# Reading a Helical Interface, One Mutation at a Time

A single tyrosine stands out on the surface this binder addresses. Around it lie mostly greasy side chains, with a few charged ones, so a partner here has to satisfy an aromatic ring, oily neighbors and some charge all at once.

The target is a PA2169 family four-helix-bundle protein from Alteromonas, and the sequence shown may be one domain of it. The binder is a 91-residue minibinder. Structures and outcomes alike come from computation; nobody has measured them.

Target sequence: MKKISALIKVLNGGIEFYQEGVEKIKEANLKALFGQMIEEKQEAVASLQGFAVAEQGHTETQNDFGVEIRSMYTKLLGNFTSDMAHTYIEQLEEVEDKVLQSIDDALEVKQPTRCATELRRIRTRMQQCHDQMKWFKTESEKRRLSPALSRTS

Starting binder sequence: MSEPMRITPESLAALERAERLADEIERRGSDDPDDLYELFSVAFFAYKLAGLDDTDDLRAHIAELTASGVSPRDVILRIARALIARAKAAQ

Predicted starting complex, target first:
């Protein structure tokens, strides 16, 4: 097994980033969406830890450094906007792209059959996560344009 | 337990890249969000490679600049340069 620990780090970073988003945003429907993303990624991490032990001798509990950078950048952007929902959706959609790329990187390596099967299952779930976040990003962009075009301001 | 700080080829390369990006963005007057994210990313990467984790006084500085009406682009550029300077001082 190779690149399983790297994938888990991206998933762990994503979980923590979504958890921070839940604390920062106000919209109940988006909190529920972020909760779904957290649950999907926690299940994926749990299913991969046995392979991480085979790869490196221990479970993987650290976060991907690139995801941590993006989390810090999102906090910086928060100083310039009152629309925290848009800010988090936009940045977390980028994290979803990185999740899919990390799965694809792992699938490019010849893996044991059980590991490759699990990676393909997880990829299907993470593709759904990505598509949902992309939809909400698009909807968030529409709402920003609509308030900007308001006749009552 | 954090790893001991060391000068590495990676640390030096990250610092050099961050400085070049900051100089280019400033020279061109760019406010492209992708350029600003890349600058922050490389600057913060260099900062973390230098073994630094403390950003409390930078946060206070961000709040001061924002309250003074400094543009988001200029705040990001100044913060990136501060991260670079701290990483260099830690070398």
């Amino acid at each position: 097994m190779k690149k399983i620990s790297a994938l888990i780090k991206v998933l762990n970073g994503g979980i923590e980033f979504y958890q921070e988003g839940v604390e920062k945003i106000k919209e109940a429907n988006l909190k529920a969406l972020f909760g779904q993303m957290i649950e999907e990624k926690q299940e994926a991490v749990a299913s991969l830890q046995g392979f991480a032990v085979a790869e490196q001798g221990h479970t993987e509990t650290q976060n991907d450094f690139g995801v941590e950078i993006r989390s810090m950048y999102t906090k910086l952007l928060g100083n310039f906007t009152s629309d925290m929902a848009h800010t988090y959706i936009e940045q977390l959609e980028e994290v979803e792209d990185k999740v899919l790329q990390s799965i694809d990187d792992a699938l490019e390596v010849k893996q044991p059959t059980r590991c490759a099967t699990e990676l393909r299952r997880i990829r299907t779930r993470m593709q759904q996560c990505h598509d949902q976040m992309k939809w909400f990003k698009t909807e968030s962009e529409k709402r920003r344009l609509s308030p900007a075009l308001s006749r009552t301001s | 337990m954090s790893e001991p700080m060391r000068i590495t080829p990676e640390s030096l390369a990250a610092l050099e890249r961050a400085e070049r990006l900051a100089d280019e963005i400033e020279r061109r007057g760019s406010d492209d969000p992708d350029d600003l994210y890349e600058l922050f990313s490389v600057a913060f990467f260099a900062y973390k490679l230098a073994g630094l984790d403390d950003t409390d006084d930078l946060r206070a500085h961000i709040a001061e600049l924002t309250a003074s009406g400094v543009s988001p682009r200029d705040v990001i550029l100044r913060i990136a340069r501060a991260l670079i300077a701290r990483a260099k001082a830690a070398q």

The tyrosine is the target's Y73. Its helical neighborhood includes F65, E68, I69, R70, M72, K75, L76, L77, N79 and F80. In the starting design, binder helix 2 supplies Y37, F40, F44, F45 and K48. Helix 3 adds R59 and I62, and helix 4 adds P72, V75 and I76. This design is the first running best.

## 1. F40M + P72L + I76W

On binder helix 2, F40 touches the target's I69, M72, Y73 and L76. On helix 4, P72 rests against F80, and I76 meets L76 and F80. This variant changes all three. What binding outcome should we expect relative to the running best?

Likely much impaired: the variant is predicted to bind far worse, and the running best stays. The model settles on no reliable placement, so there are no new contacts to interpret. Size may matter, since tryptophan is much bulkier than isoleucine, but three mutations arrive together and none can be blamed alone.

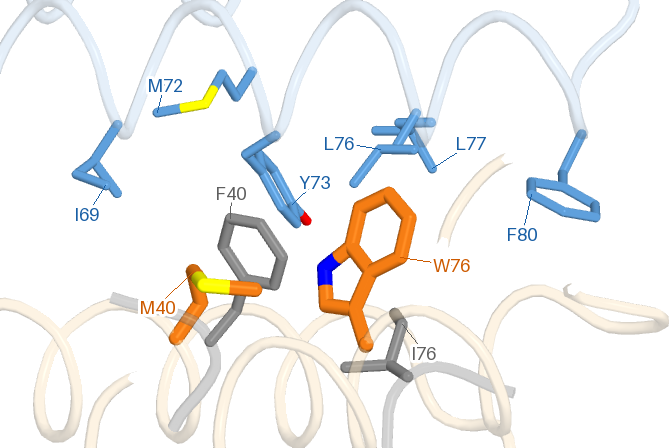
F40M and I76W in close-up, with the old side chains gray, the new ones orange and the target's I69, M72, Y73, L76, L77 and F80 blue. Here and below, any dashes link polar atoms that lie close in one sampled model; some don't hold up in repeat predictions, and the text doesn't count them.

## 2. P72A

Now P72 changes alone, on helix 4, where its one contact is the target's F80. Is the P72A variant a poorer binder of the target than the running best?

No, it is predicted to be about equivalent, and the running best keeps its proline. A72 still touches F80. Alanine is small and nonpolar, which probably suffices for this modest contact.

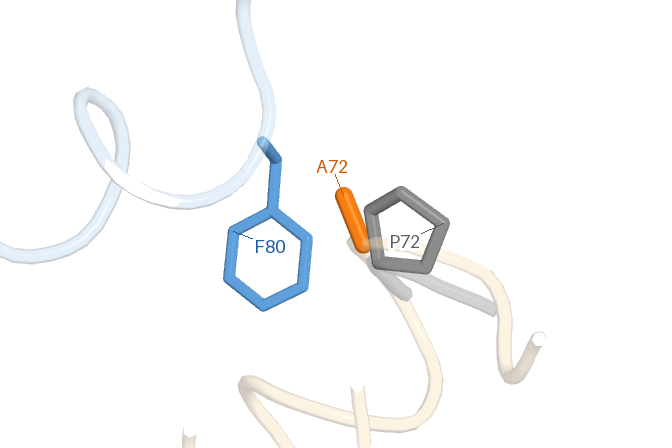
P72A in close-up, with the target's F80.

## 3. F40M

F40 sits on helix 2 against four target residues: I69, M72, Y73 and L76. Here methionine replaces it with nothing else altered. Is that predicted to strengthen or weaken binding?

To weaken it, plainly though not drastically, so the running best is unchanged. The model offers no dependable pose for M40. Methionine is greasy too, but it has no aromatic ring, and that loss beside Y73 is a likely part of the problem.

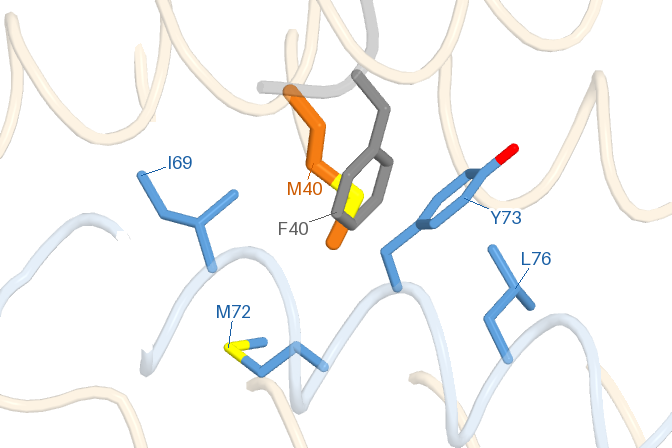
F40M in close-up, with the target's I69, M72, Y73 and L76.

## 4. Y37L + T66F + I76Y

Y37, on helix 2, hydrogen-bonds to the target's R70 and also lies against R70 and Y73. T66, in a loop, only grazes N79 and F80. I76, on helix 4, touches L76 and F80. Can we order Y37L + T66F + I76Y without worrying about losing binding?

No, binding is predicted to drop heavily, and the variant is set aside. Its placement is too uncertain to read. Leucine cannot replace the tyrosine's polar hydroxyl, which may contribute, but the two larger aromatic residues enter at the same time and the effects cannot be separated.

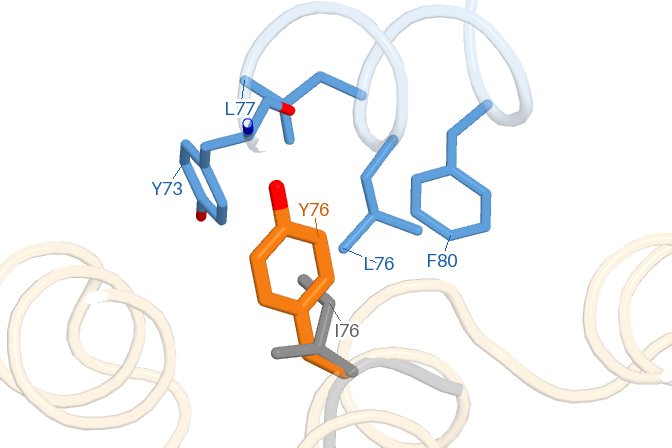
I76Y in close-up, the variant laid onto the earlier design's pose, with the target's Y73, L76, L77 and F80.

## 5. V75P

V75 is a helix 4 residue whose only listed partner is the target's F80. Proline takes its place. What is the expected effect on binding, compared with the running best?

A large predicted improvement, and this variant becomes the running best. P75 still touches F80. Elsewhere, F44 gains F65 and P72 gains L77, while F40 loses L76 and I62 loses both L76 and N79. Proline remains nonpolar, which suits F80, but contacts gained and lost nearly balance and do not explain so large a gain.

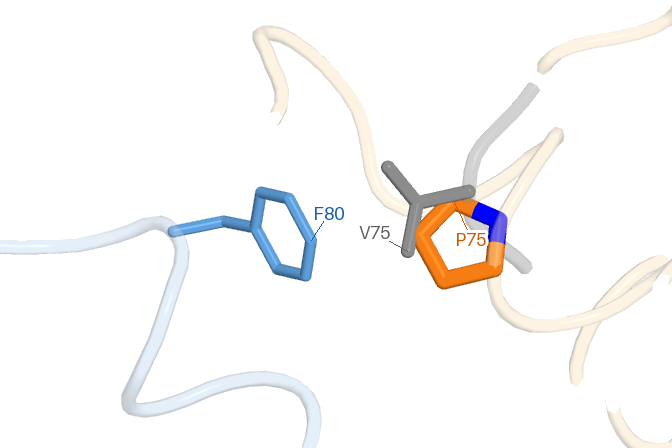
V75P in close-up, with the target's F80.

## 6. F44I

On helix 2, F44 now touches the target's F65, I69 and M72. Isoleucine is smaller and has no ring. Is the F44I variant a poorer binder than the running best?

No, it is predicted to be a better one, and it is carried forward. I44 keeps F65 and I69 but lets go of M72. On helix 3, L58 picks up M72 instead, and T66 gains N79. The smaller side chain may leave room for this rearrangement.

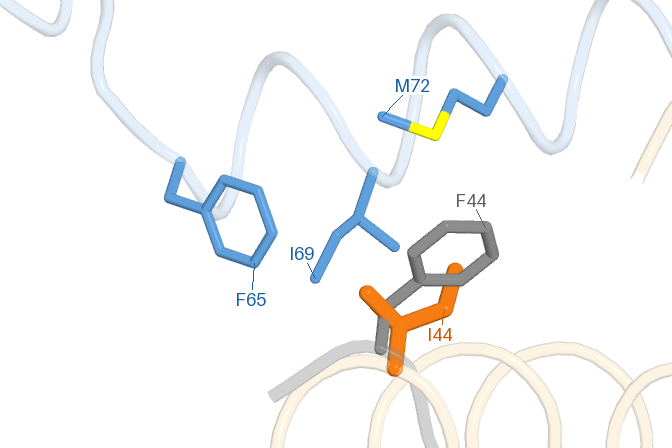
F44I in close-up, with the target's F65, I69 and M72.

## 7. R59M + V70G + P72Q

In the current pose R59, on helix 3, forms a salt bridge with the target's E68 and lies against M72. V70, in a loop, has no steady target contact. P72, on helix 4, touches L77 and F80. With all three changed, is binding predicted to strengthen or weaken?

It is predicted to weaken, and the running best holds. M59 keeps M72 but not the salt bridge, G70 still contacts nothing steadily, and Q72 keeps F80 but not L77. F45 also loses I69, while I79 gains L76. Uncharged methionine leaves E68 without its partner, a plausible cost, though the mutations are not tested separately here.

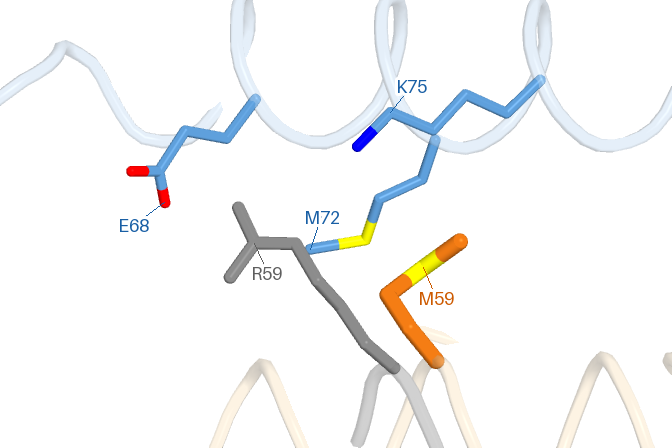
R59M in close-up, with the target's E68, M72 and K75.

## 8. S41A + R59M + T66V

R59M returns in different company. S41, on helix 2, just brushes the target's I69. R59 pairs with E68 and touches M72, and loop residue T66 meets N79 and F80. Can we order this variant and expect binding to hold?

No, a steep loss is predicted, and the running best stays. Some greasy contacts actually grow: A41 settles on I69, M59 touches M72 and L76, I44 regains M72 and I62 regains L76. Against that, V66 keeps only F80, F45 loses I69, L58 loses M72 and P72 loses L77. The salt bridge to E68 is gone again, which may hurt, but this trio cannot single out R59M.

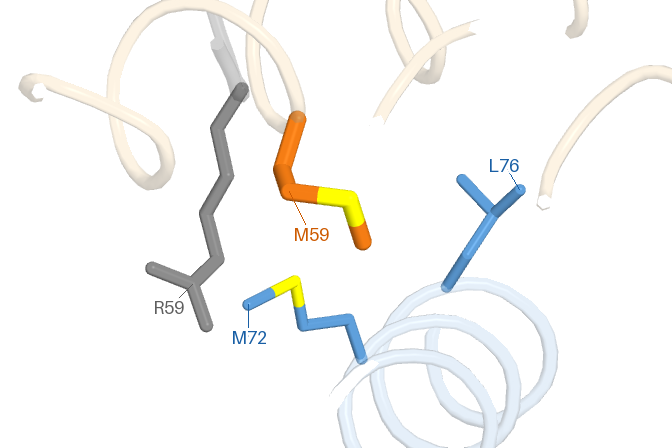
R59M in close-up, the old binder laid onto the new pose, with the target's M72 and L76.

## 9. K48R + P72Q + P75T

K48, near the end of helix 2, lies against the target's F65. On helix 4, P72 touches L77 and F80, and P75 touches F80. All three change, including the proline that arrived with V75P. How should this variant compare with the running best?

It is likely improved, and it becomes the new running best. R48, Q72 and T75 keep every contact of the residues they replace. I79 gains L76, while I76 gives up Y73. K48R preserves the positive charge, a gentle swap, but the gain belongs to the set. P72Q also appeared in a variant predicted to be worse, so its effect may depend on its company.

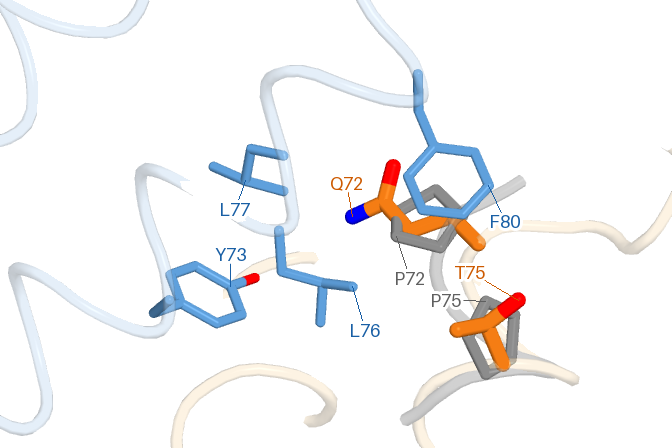
P72Q and P75T in close-up, with the target's Y73, L76, L77 and F80.

## 10. Y37V

Y37 now lies against the target's R70 and Y73, without the hydrogen bond seen at the start. Valine is smaller and has no ring. Is the Y37V variant a poorer binder than the running best?

Yes, by a wide margin in the prediction, so Y37 stays. V37 still touches Y73 but no longer reaches R70. R59 also moves out of its unfavorable closeness to K75, yet that relief does not rescue the variant. The smaller side chain probably covers too little of this patch.

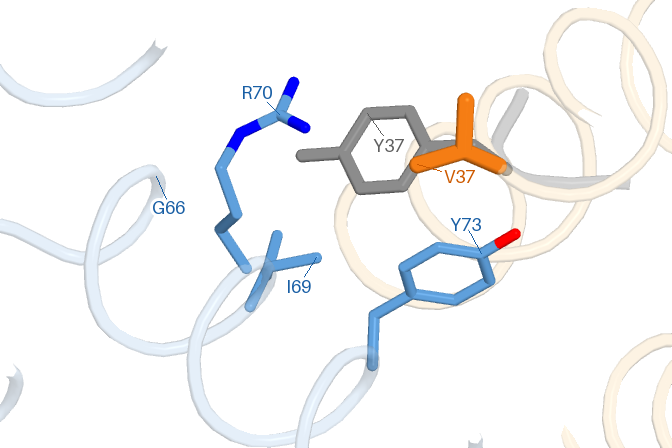
Y37V in close-up, with the target's G66, I69, R70 and Y73.

## 11. Y37Q

The same helix 2 position, with the same partners R70 and Y73 on the target, now receives glutamine: polar, but not aromatic. Is this predicted to strengthen or weaken binding?

To weaken it severely, and the running best is untouched. The model cannot place Q37 with confidence. Polarity alone does not seem to replace what tyrosine's ring offers beside Y73.

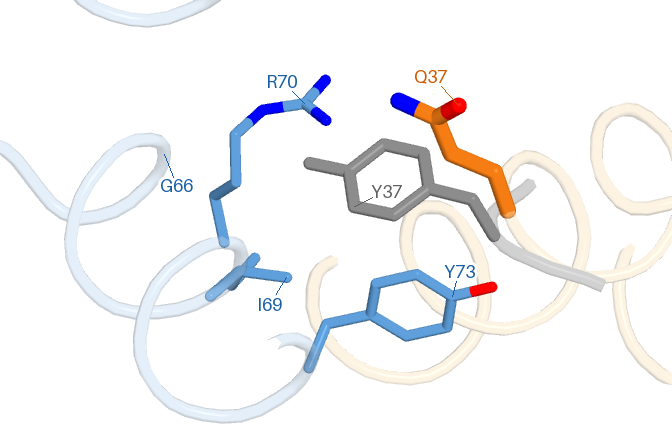
Y37Q in close-up, the variant laid onto the earlier design's pose, with the target's G66, I69, R70 and Y73.

## 12. S71I

S71 sits in the loop just before helix 4 and makes only slight contact with the target's F80. Isoleucine is larger and greasy. Can we order S71I without fear of losing binding?

No, binding is predicted to fall sharply, and the serine remains. No trustworthy pose emerges. The old contact is too slight to explain so large a loss; the added bulk may simply be poorly tolerated there.

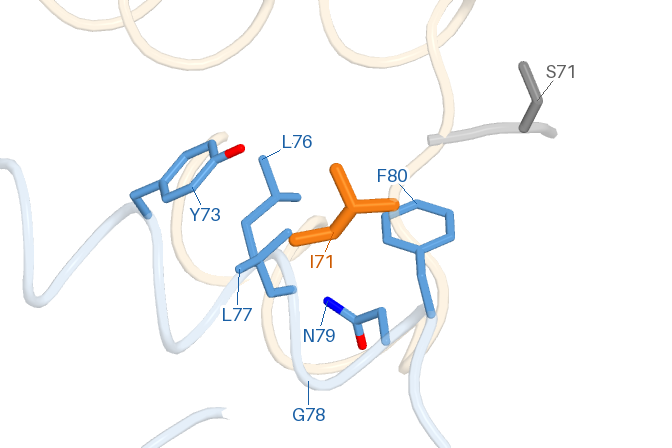
S71I in close-up, the variant laid onto the earlier design's pose, with the target's Y73, L76, L77, G78, N79 and F80.

## 13. L36F + R48E + Q72R

L36, on helix 2, skims the target's Y73. R48 lies against F65, and Q72, on helix 4, touches L77 and F80. One mutation of the three reverses a charge. What outcome is expected against the running best?

A strongly impaired one, and the variant is dropped. The binder adopts a different pose. F36 touches F80, and its backbone hydrogen-bonds to Y73; R72 meets L76 and N79. E48 forms a salt bridge with the target's K98 but sits near D64, another negative charge. That repulsion may count against it, although the shifted pose and joint mutations prevent a firm assignment.

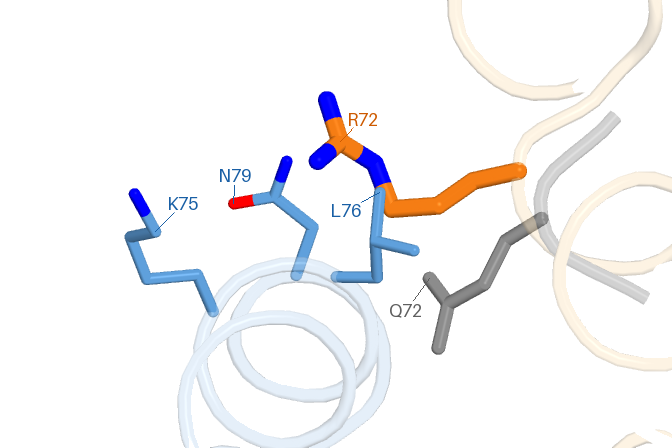
Q72R in close-up, the old binder laid onto the new pose, with the target's K75, L76 and N79.

## 14. S71L

The loop serine beside the target's F80 changes once more, this time to leucine. Is the S71L variant a poorer binder than the running best?

Yes, much poorer by prediction, and S71 stays. Again the model gives no placement worth reading. Leucine, like isoleucine, is bulkier and greasier than serine, so the inference about size or polarity still fits, without showing which matters.

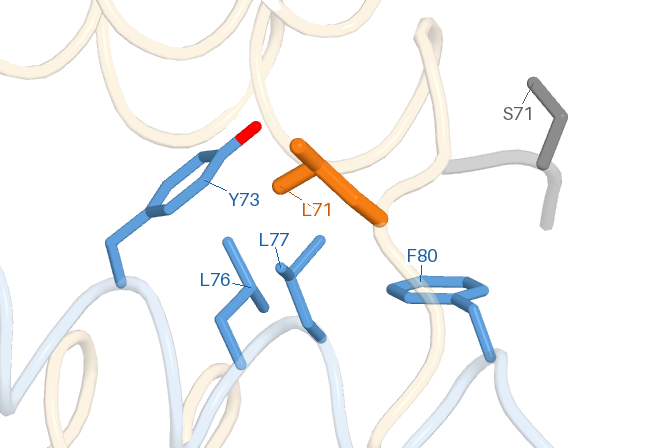
S71L in close-up, the variant laid onto the earlier design's pose, with the target's Y73, L76, L77 and F80.

## 15. R48A + Q72N + I76A

Three side chains shrink together. R48 touches the target's F65, Q72 touches L77 and F80, and I76 touches L76. Is this variant predicted to strengthen or weaken binding?

To weaken it greatly, so the running best carries on. With no confident placement, the lost contacts cannot be counted. Less side chain is available to cover the target's greasy surface, a reasonable suspicion for the set as a whole.

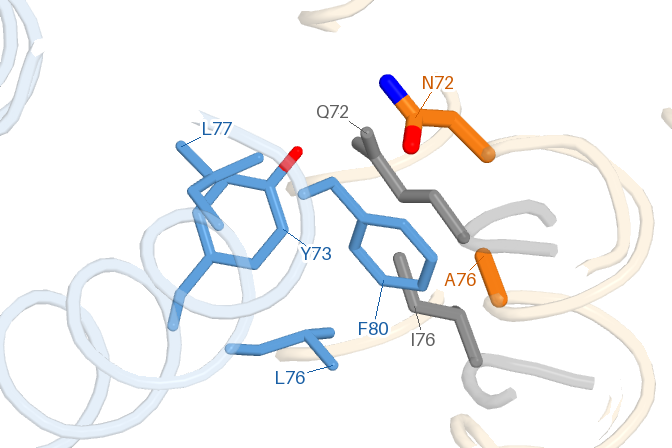
Q72N and I76A in close-up, with the target's Y73, L76, L77 and F80.

## 16. F40W + L58F + I76L

F40 touches the target's I69, M72, Y73 and L76. L58, on helix 3, touches M72, and I76, on helix 4, touches L76. Every replacement is still largely greasy. Can we order this variant safely?

No, a large drop is predicted, and the running best survives. W40's side chain hydrogen-bonds to the backbone of I69 and still meets M72, Y73 and L76. The binder's new leucine at 76 touches the target's Y73 and L76. But F58 has no steady contact, R59 and I62 lose M72, and I79 loses L76. Larger aromatic side chains may disturb the fit, though the three changes remain entangled.

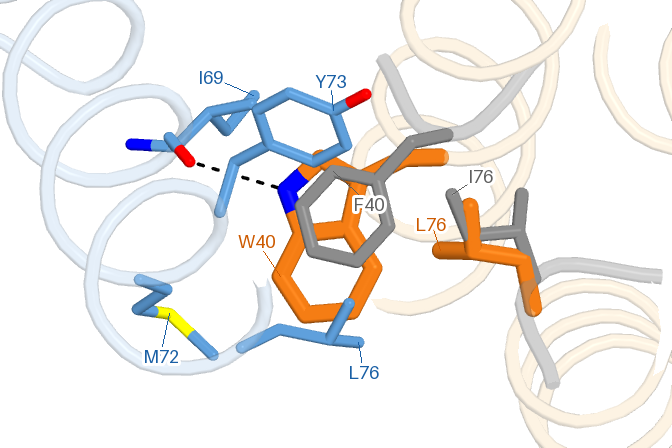
F40W and I76L in close-up, with the target's I69, M72, Y73 and L76.

## 17. L58Q

L58 sits on helix 3 with one target partner, M72. Glutamine is polar where leucine is greasy. How should L58Q fare against the running best?

Much worse, according to the prediction, so leucine is kept. Q58 finds no steady target contact. I62 also loses M72, F45 loses I69 and I79 loses L76, while T75 gains L76. A polar side chain is probably a poor match for M72.

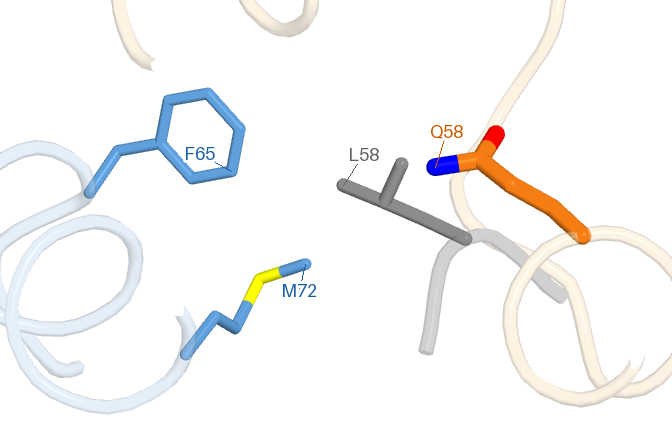
L58Q in close-up, with the target's F65 and M72.

## What this target wants from a binder

The best design overall is the K48R + P72Q + P75T variant, which also carries F44I. It is predicted to bind far better than the starting design.

Final binder sequence: MSEPMRITPESLAALERAERLADEIERRGSDDPDDLYELFSVAIFAYRLAGLDDTDDLRAHIAELTASGVSQRDTILRIARALIARAKAAQ

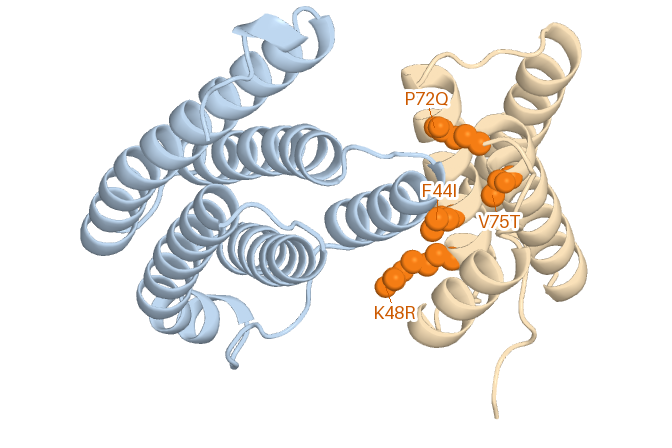
The whole final complex, with the target pale blue, the binder pale orange and the side chains that differ from the start shown as orange spheres.

The predictions favor an aromatic anchor on helix 2. Keep tyrosine at 37, facing the target's R70 and Y73; valine and glutamine each fail there alone. Keep phenylalanine at 40, since methionine alone weakens binding and tryptophan fares badly in company. At 44, isoleucine is favored over phenylalanine against F65 and I69. F45 also covers those two residues, but is never varied.

At 48, a positive side chain beside F65 looks sensible, though its variants all come in groups. On helix 3, position 58 needs a greasy leucine for M72, not glutamine. Arginine at 59 is the cautious choice: methionine appears only in weakened groups, yet arginine also sits close to the like-charged K75.

Keep the small, polar serine at 71 and avoid bulky greasy replacements. Position 72 is more forgiving: alanine matches proline, and glutamine belongs to the best design. At 75, proline clearly beats valine, and threonine works within the final set. Isoleucine at 76 is worth keeping against the target's L76, with some doubt, because every alternative was tried alongside other mutations.